User: The target is a winged helix-turn-helix transcriptional regulator from Erysipelothrix.

Target sequence: MDTNDLSIIYDKLLVIHQMMNNNLNEQARLLGYNTSEYLVLMDLAVHPDTDLTSLYSRLGMKKSAVSKIVQNLVERDIITRQEDLDDKRKVHLALSESIANTICKHSAVKQAFAGIEQKPCDLANIQNALDDVIAMLDSKNQIL

Starting nanobody, numbered sequentially: EVQLVESGGGLVQAGGSLRLSCVASGISISNSLMAWYRQPPGNERDWVATIWRNSGNYADSVKGRFTVSRDNAKNTLYLQMNSLEPEDTATYYCWDITEDIWGQGTLVTVSS

In silico complex, binder last:
Amino acid sequence: MDTNDLSIIYDKLLVIHQMMNNNLNEQARLLGYNTSEYLVLMDLAVHPDTDLTSLYSRLGMKKSAVSKIVQNLVERDIITRQEDLDDKRKVHLALSESIANTICKHSAVKQAFAGIEQKPCDLANIQNALDDVIAMLDSKNQIL
Amino acid sequence: EVQLVESGGGLVQAGGSLRLSCVASGISISNSLMAWYRQPPGNERDWVATIWRNSGNYADSVKGRFTVSRDNAKNTLYLQMNSLEPEDTATYYCWDITEDIWGQGTLVTVSS
């Protein structure tokens, strides 16, 4: 295993991480949200019928932080909270349809990859390479 | 034809008030996320306020001084600006975020 090659890969991952963080922060600011609020909105746009536990678990955020964000967004009519008709202990979270459409239209993904048609690349090779990197990092963590 | 037209800008003394209007035509704003932005001379556009239905959210620099509101029957977005400071001098833009439509802007100048 060549440590120079691993260092190059690691440096490239750090650059990608920084670029994605900058993109996310810009999209949140553009819409008038802080980054944590925007992450919640993006997750709900992709997962339209979810609960609080699933939401904070997917985001890797503390339950208390996500609960406060969700409560604030419910008070602003951005998120709907509905008790399950059959099981009142289950609470369903969803975006209003107009907000979900707005988030999808101003997607951080669409902005990050704007202009990709002008620089064609082999998306399958990129996906496979990223899967290989994920597998490399995941196998090291399995020992612990 | 779909457009947003801002009005109500002008010259005002520090400490004064103005109300900006943004009238939409060719589209309804009733189900849109709406915002106000401003562009100070020689600077980039800055977020001022966002409104969903009747709930407004504000930049820290304008909290307590500015109020965003809407009148869906008149298809109009408002920005009430109180206690104006020279730093509030900018061109103010209305943005329908949901439909991704910007107005042309209205100039506000706050003199010392």

Structures and binding outcomes here all come from scoring predicted complexes, not from measurement.

What do N57R in the binder's CDR2 and I97L in CDR3 do?

Model: The modelled interaction is essentially unchanged, so the starting design remains the template. R57 keeps the hydrogen bond to the target's G32 backbone, packs against its Y33 and pairs with its E37, but approaches its like-charged R76. L97 keeps contact with target L31 and a backbone bond to H106, while losing packing on T102 and H106. Gains and losses may cancel.

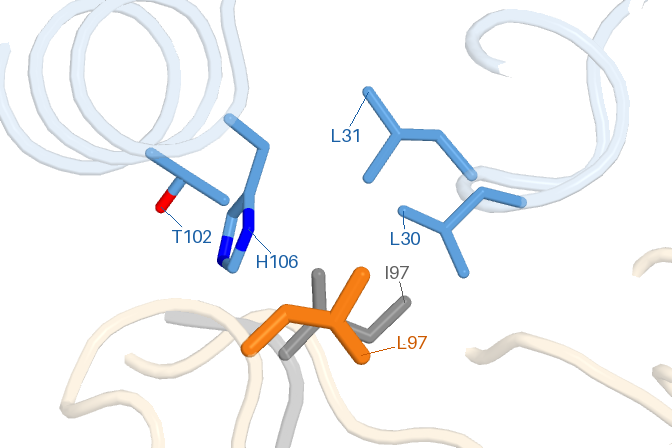
Binder change I97L near target L31, T102 and H106, with the old side chain gray, the new one orange and target residues blue. The close-ups each come from a single predicted structure, whose polar contacts are dashed; the text counts only contacts that most of the models share.

User: What about I97L with T50W in CDR2 and T98A in CDR3?

Model: This mutant is far inferior by the score. Binder T50 only grazes target L31 and G32, and tryptophan adds much bulk there. Alanine removes the hydroxyl of T98, which hydrogen-bonds to target T102. The mutant has no reliable pose, so the cause is unclear.

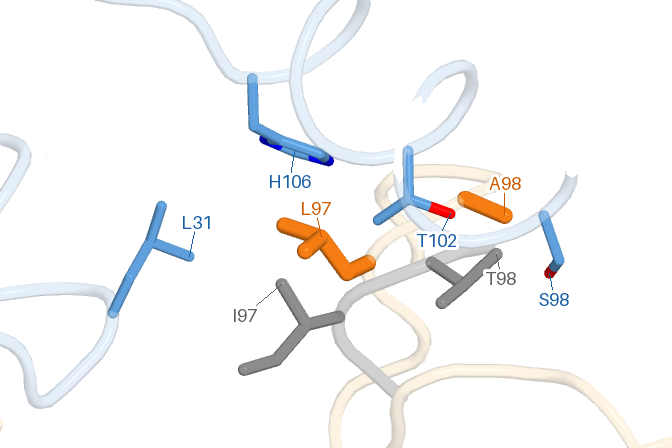
I97L and T98A near target L31, S98, T102 and H106.

User: And L33Q in CDR1, with W52F in CDR2 and T98A?

Model: That is predicted to destabilize the complex greatly. In the template, binder L33 rests on target I99, while W52 covers target D77, I78, S98 and I99 and bonds to the D77 backbone. Phenylalanine cannot donate that bond and glutamine is polar, but with the pose uncertain, no one change can be blamed.

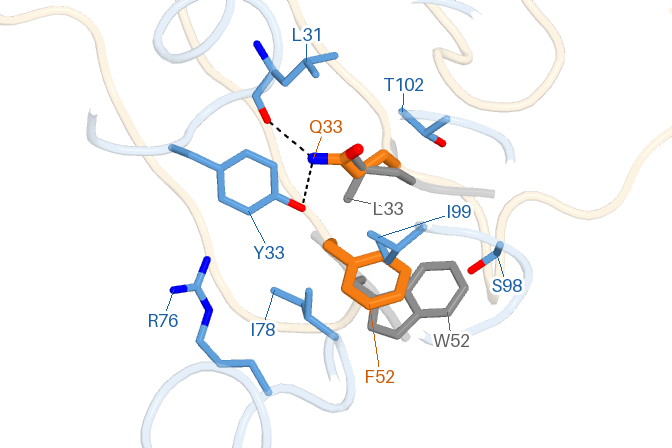
W52F and L33Q near target Y33, I78 and I99.

User: How do T50W and T98A fare by themselves?

Model: The pair is computed to be highly unfavorable, again without a dependable pose. I97L is therefore not needed for such a drop, though the added bulk at binder position 50 and the lost hydroxyl at 98 remain unseparated.

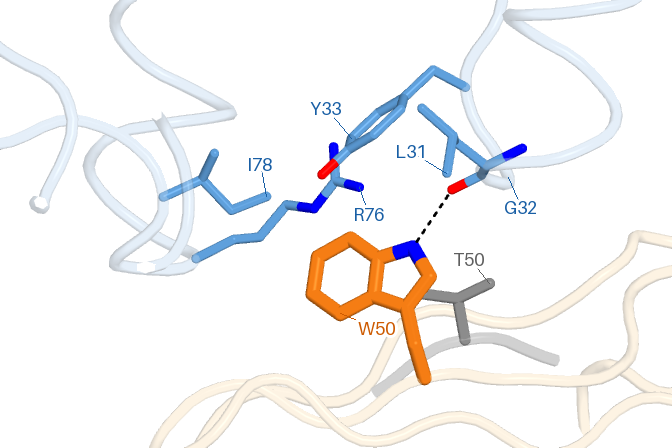
T50W near target G32, Y33, R76 and I78.

User: Suppose the changes are N57E and T98R?

Model: The modelled interaction gets much weaker. Binder T98 makes a backbone bond to target K105, so arginine might bring like charges together, while glutamate lacks the donor N57 offers the target's G32 backbone. Both ideas are tentative, as the binder cannot be placed reliably.

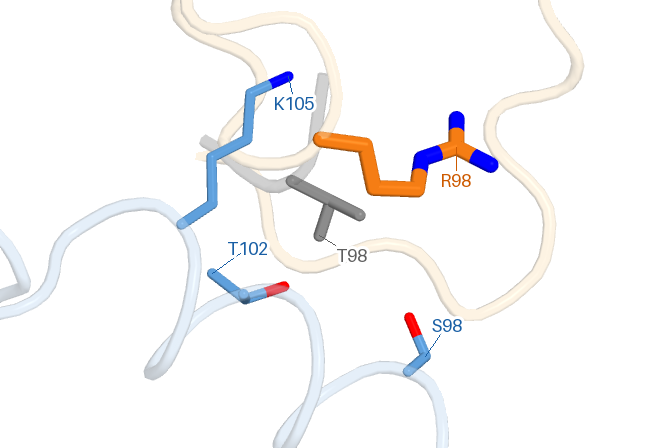
T98R overlaid on the template's pose, near target T102 and K105.

User: What does N31D in CDR1 do alongside I97L?

Model: The mutant is predicted to bind more tightly and becomes the template. D31 retains the backbone bond to target S98, L97 keeps its contacts with target L31 and H106 in reduced form, and binder N57 gains a hydrogen bond to target R76. That bond may help, but the changed residues' own contacts don't explain the gain.

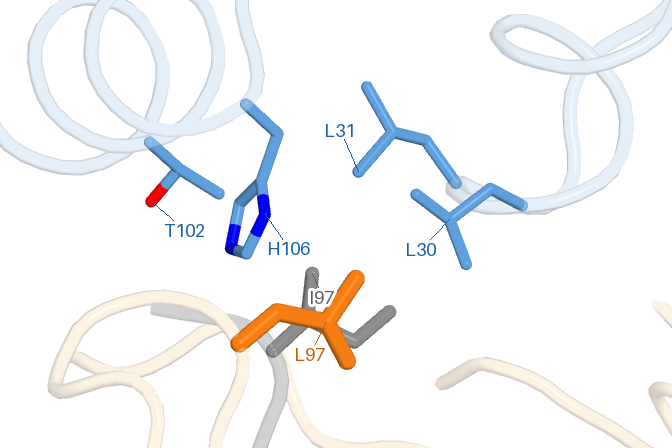
I97L near target L30, L31, T102 and H106.

User: From there, what about R53H in CDR2, L97E and T98L?

Model: By the score, this is far inferior, and its pose is unresolved. Binder R53 only brushes target D77 in this template. Glutamate at 97 would put charge against the target's nonpolar L31, and leucine at 98 has no hydroxyl for its T102, either of which could cost.

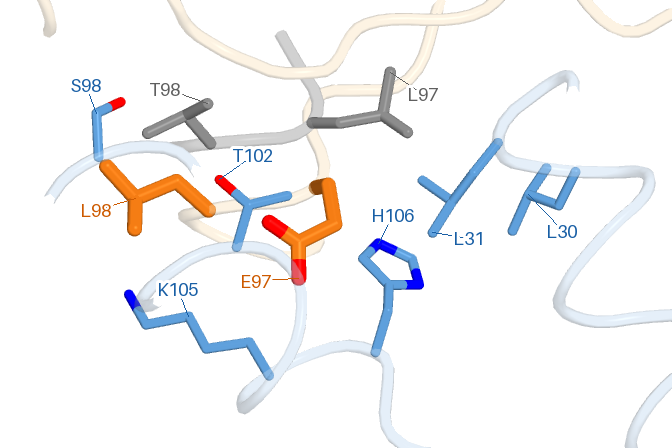
L97E and T98L near target L31, T102 and H106.

User: And S32D in CDR1, with N57T and T98S?

Model: These are predicted to destabilize the complex severely. Serine keeps a hydroxyl, but the shorter threonine at 57 may not reach target G32 and R76, and aspartate adds charge where the binder skims target S98. No trustworthy pose exists to check this.

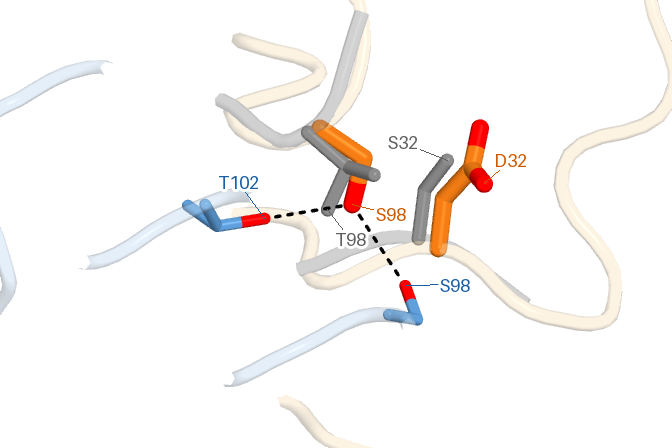
T98S and S32D near target S98 and T102.

User: How about L33V, L97Y and T98I?

Model: The mutant is predicted to bind far more weakly. Valine may fall short of target I99 and T102, which binder L33 touches; tyrosine may crowd target L31; and isoleucine drops the hydroxyl at 98. The uncertain pose leaves these as guesses.

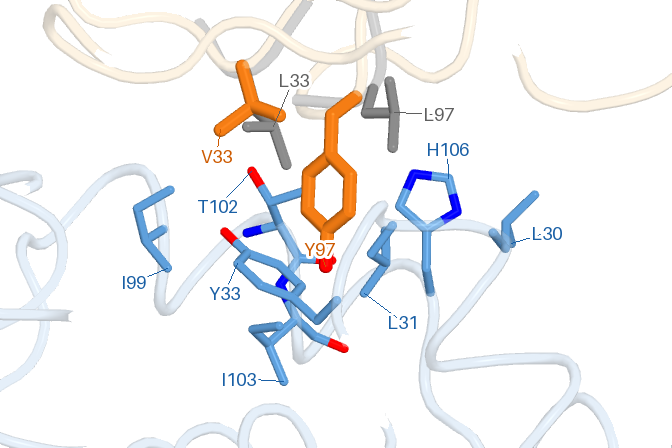
L97Y and L33V overlaid on the template's pose, near target L31, I99 and H106.

User: What happens with D31E, T50S and R53E?

Model: The combination is computed to be very unfavorable, with no settled pose. Binder D31 bonds to target S98 through backbone, and T50 makes little contact, so neither offers an obvious explanation. Glutamate at 53 might be repelled by target D77.

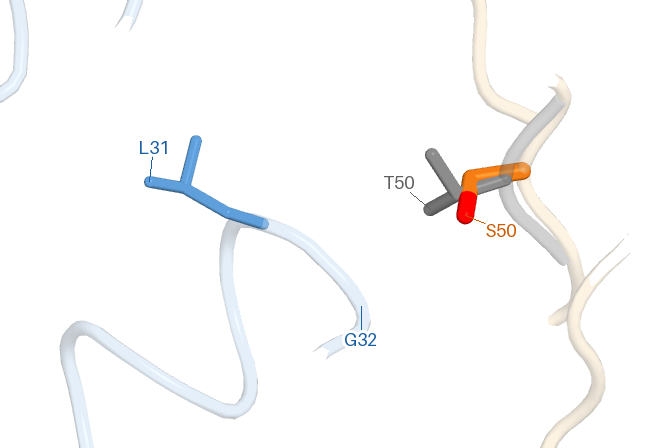
T50S overlaid on the template's pose, near target L31 and G32.

User: What if L33Q, T50W and T98A come together?

Model: The modelled interaction gets stronger, and this becomes the template. W50 spreads over target G32, Y33, R76 and I78 and bonds to the G32 backbone, apparently filling space threonine left empty. Q33 hydrogen-bonds to target Y33 while still touching I99. A98 packs on target S98 and makes backbone bonds to T102 and K105. Binder D31 and N57 lose their bonds to target S98 and R76, respectively.

All three changes also appear in much poorer mutants, so their effects seem to depend on each other or on the D31 and L97 background.

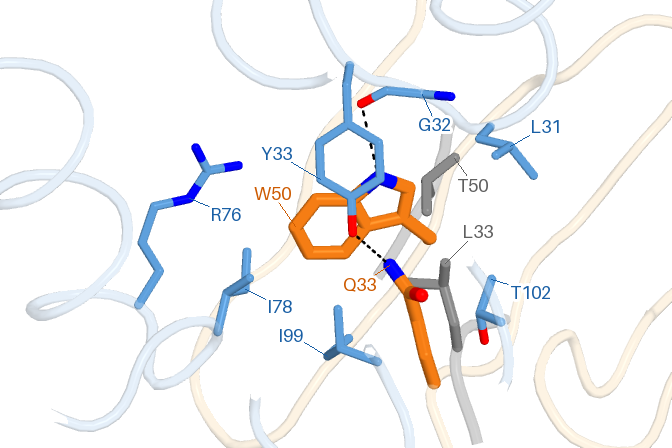
T50W and L33Q near target G32, Y33, R76, I78 and I99.

User: What about S32G, with D100S in CDR3?

Model: This mutant is predicted to bind more weakly. Binder D100 lies against target K105 and H106, which the smaller, neutral serine hardly reaches, and binder A98 loses its backbone bond to target T102. Position 32 stays marginal, though glycine could loosen its loop.

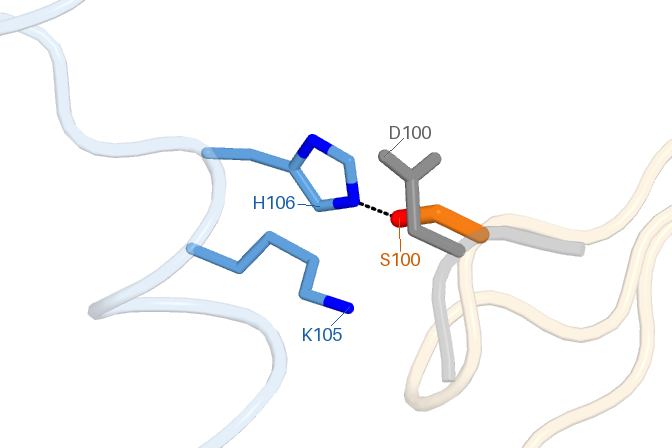
D100S near target K105 and H106.

User: And S32G with G56Q in CDR2?

Model: The pair is far inferior by the score and yields no credible pose. Binder S32 and G56 scarcely meet target S98 and R76, so contacts don't explain it. Adding one glycine and removing another may alter the loop shapes.

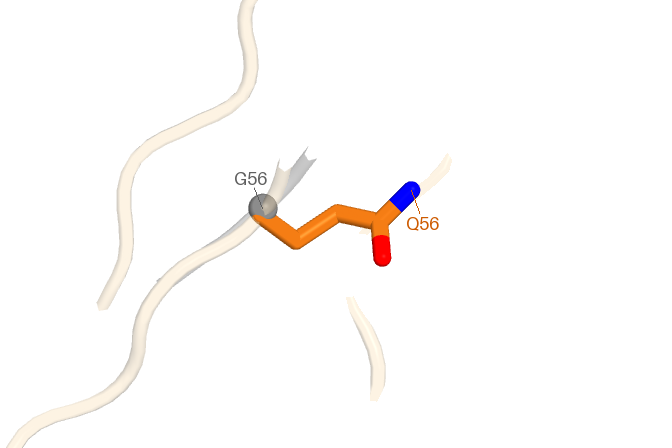
G56Q overlaid on the template's pose, with no target residue close enough to draw.

User: What do S55R in CDR2, N57T and D100R do?

Model: They are predicted to destabilize the complex sharply. Binder S55 sits against target R76 and D100 against target K105, so both arginines would face positive charges. Threonine may also lose the bond to the target's G32 backbone. Repulsion is plausible, but the pose is too uncertain to show it.

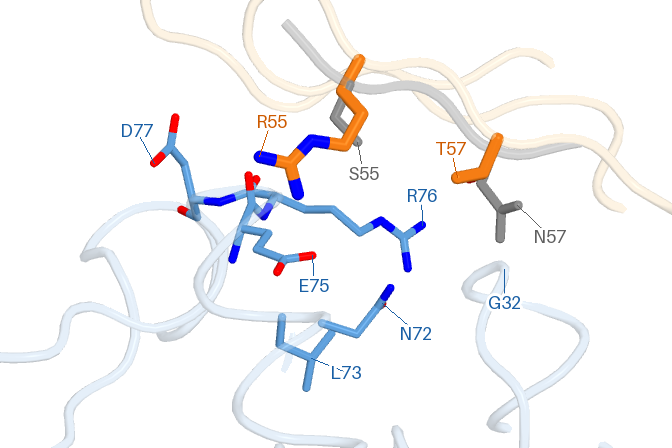
S55R and N57T overlaid on the template's pose, near target G32, R76 and D77.

User: How about S32V and W52F, with W95T in CDR3?

Model: This set is computed to be favorable and becomes the template. F52 gives up the bond to the target's D77 backbone but packs on its D77, I78, S96 and I99, so a smaller ring seems sufficient. T95 loses tryptophan's contact with target H106, which binder L97 now packs against. V32 stays peripheral. Binder Q33 gains a backbone bond to target S98, and A98 reaches target N101 but loses its bond to K105. Smaller side chains may let the surfaces resettle, though no single change can take the credit.

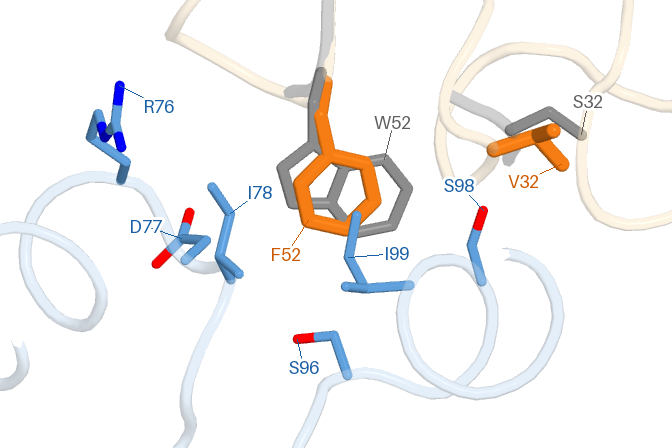
W52F and S32V near target D77, I78, S96, S98 and I99.

User: And V32K with S55A?

Model: The score is about level, so the template stays. K32 makes as little contact as valine. A55 still rests on target R76 but loses the bond to its backbone, while binder R53 gains a salt bridge to target D77, perhaps compensating.

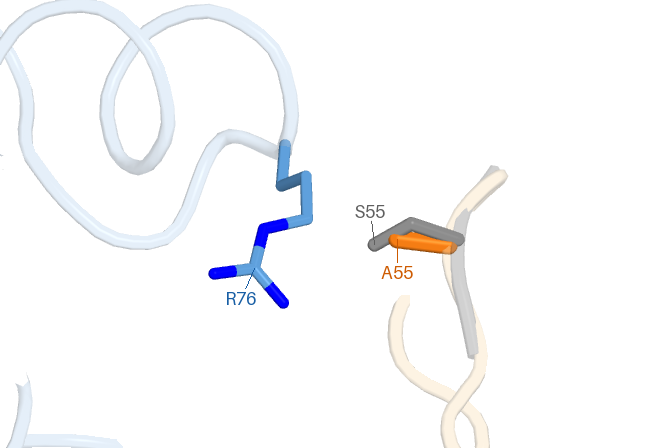
S55A near target R76.

User: What about D31Y and L97Y?

Model: The modelled interaction becomes far weaker, with no reliable pose. Binder D31 hardly touches the target, whereas L97 fits against target T102 and H106. Tyrosine may be too large at 97, though it never appears as a lone change.

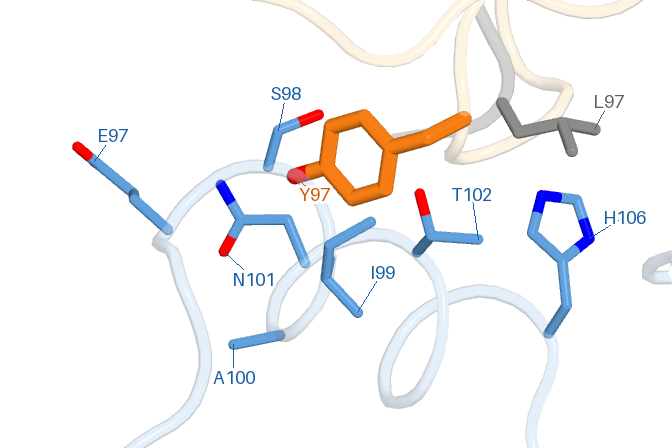
L97Y overlaid on the template's pose, near target I99, T102 and H106.

User: Which design is best overall, and what does this target want?

Model: The best carries N31D, S32V, L33Q, T50W, W52F, W95T, I97L and T98A. It is predicted to bind far more tightly than the start, with a confidently modelled interface.

Its sequence: EVQLVESGGGLVQAGGSLRLSCVASGISISDVQMAWYRQPPGNERDWVAWIFRNSGNYADSVKGRFTVSRDNAKNTLYLQMNSLEPEDTATYYCTDLAEDIWGQGTLVTVSS

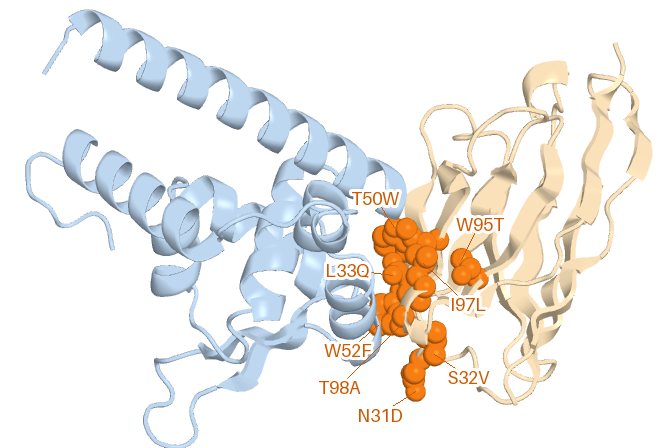
The final complex, with the target pale blue, the binder pale orange and side chains that differ from the start as orange spheres.

The predictions favor aromatic packing from CDR2: W50 over target G32, Y33, R76 and I78, and F52 over target D77, I78, S96 and I99. Around these they favor neutral hydrogen-bonding residues, with binder Q33 meeting target Y33 and N57 the target's G32 backbone. In CDR3, they favor leucine at 97 against target T102 and H106, a small residue at 98, and aspartate at 100 beside target K105. The unchanged framework also contributes: Y37 bonds to the target's L30 backbone, W47 packs on its L30 and G32, and D46 pairs with its R29.

The predictions lean against positive residues at binder 55 and 100, tyrosine or glutamate at 97, glycine at 32, and acid facing target D77. These warnings come from combined changes, mostly with uncertain poses, so each substitution is best judged together with its neighbors.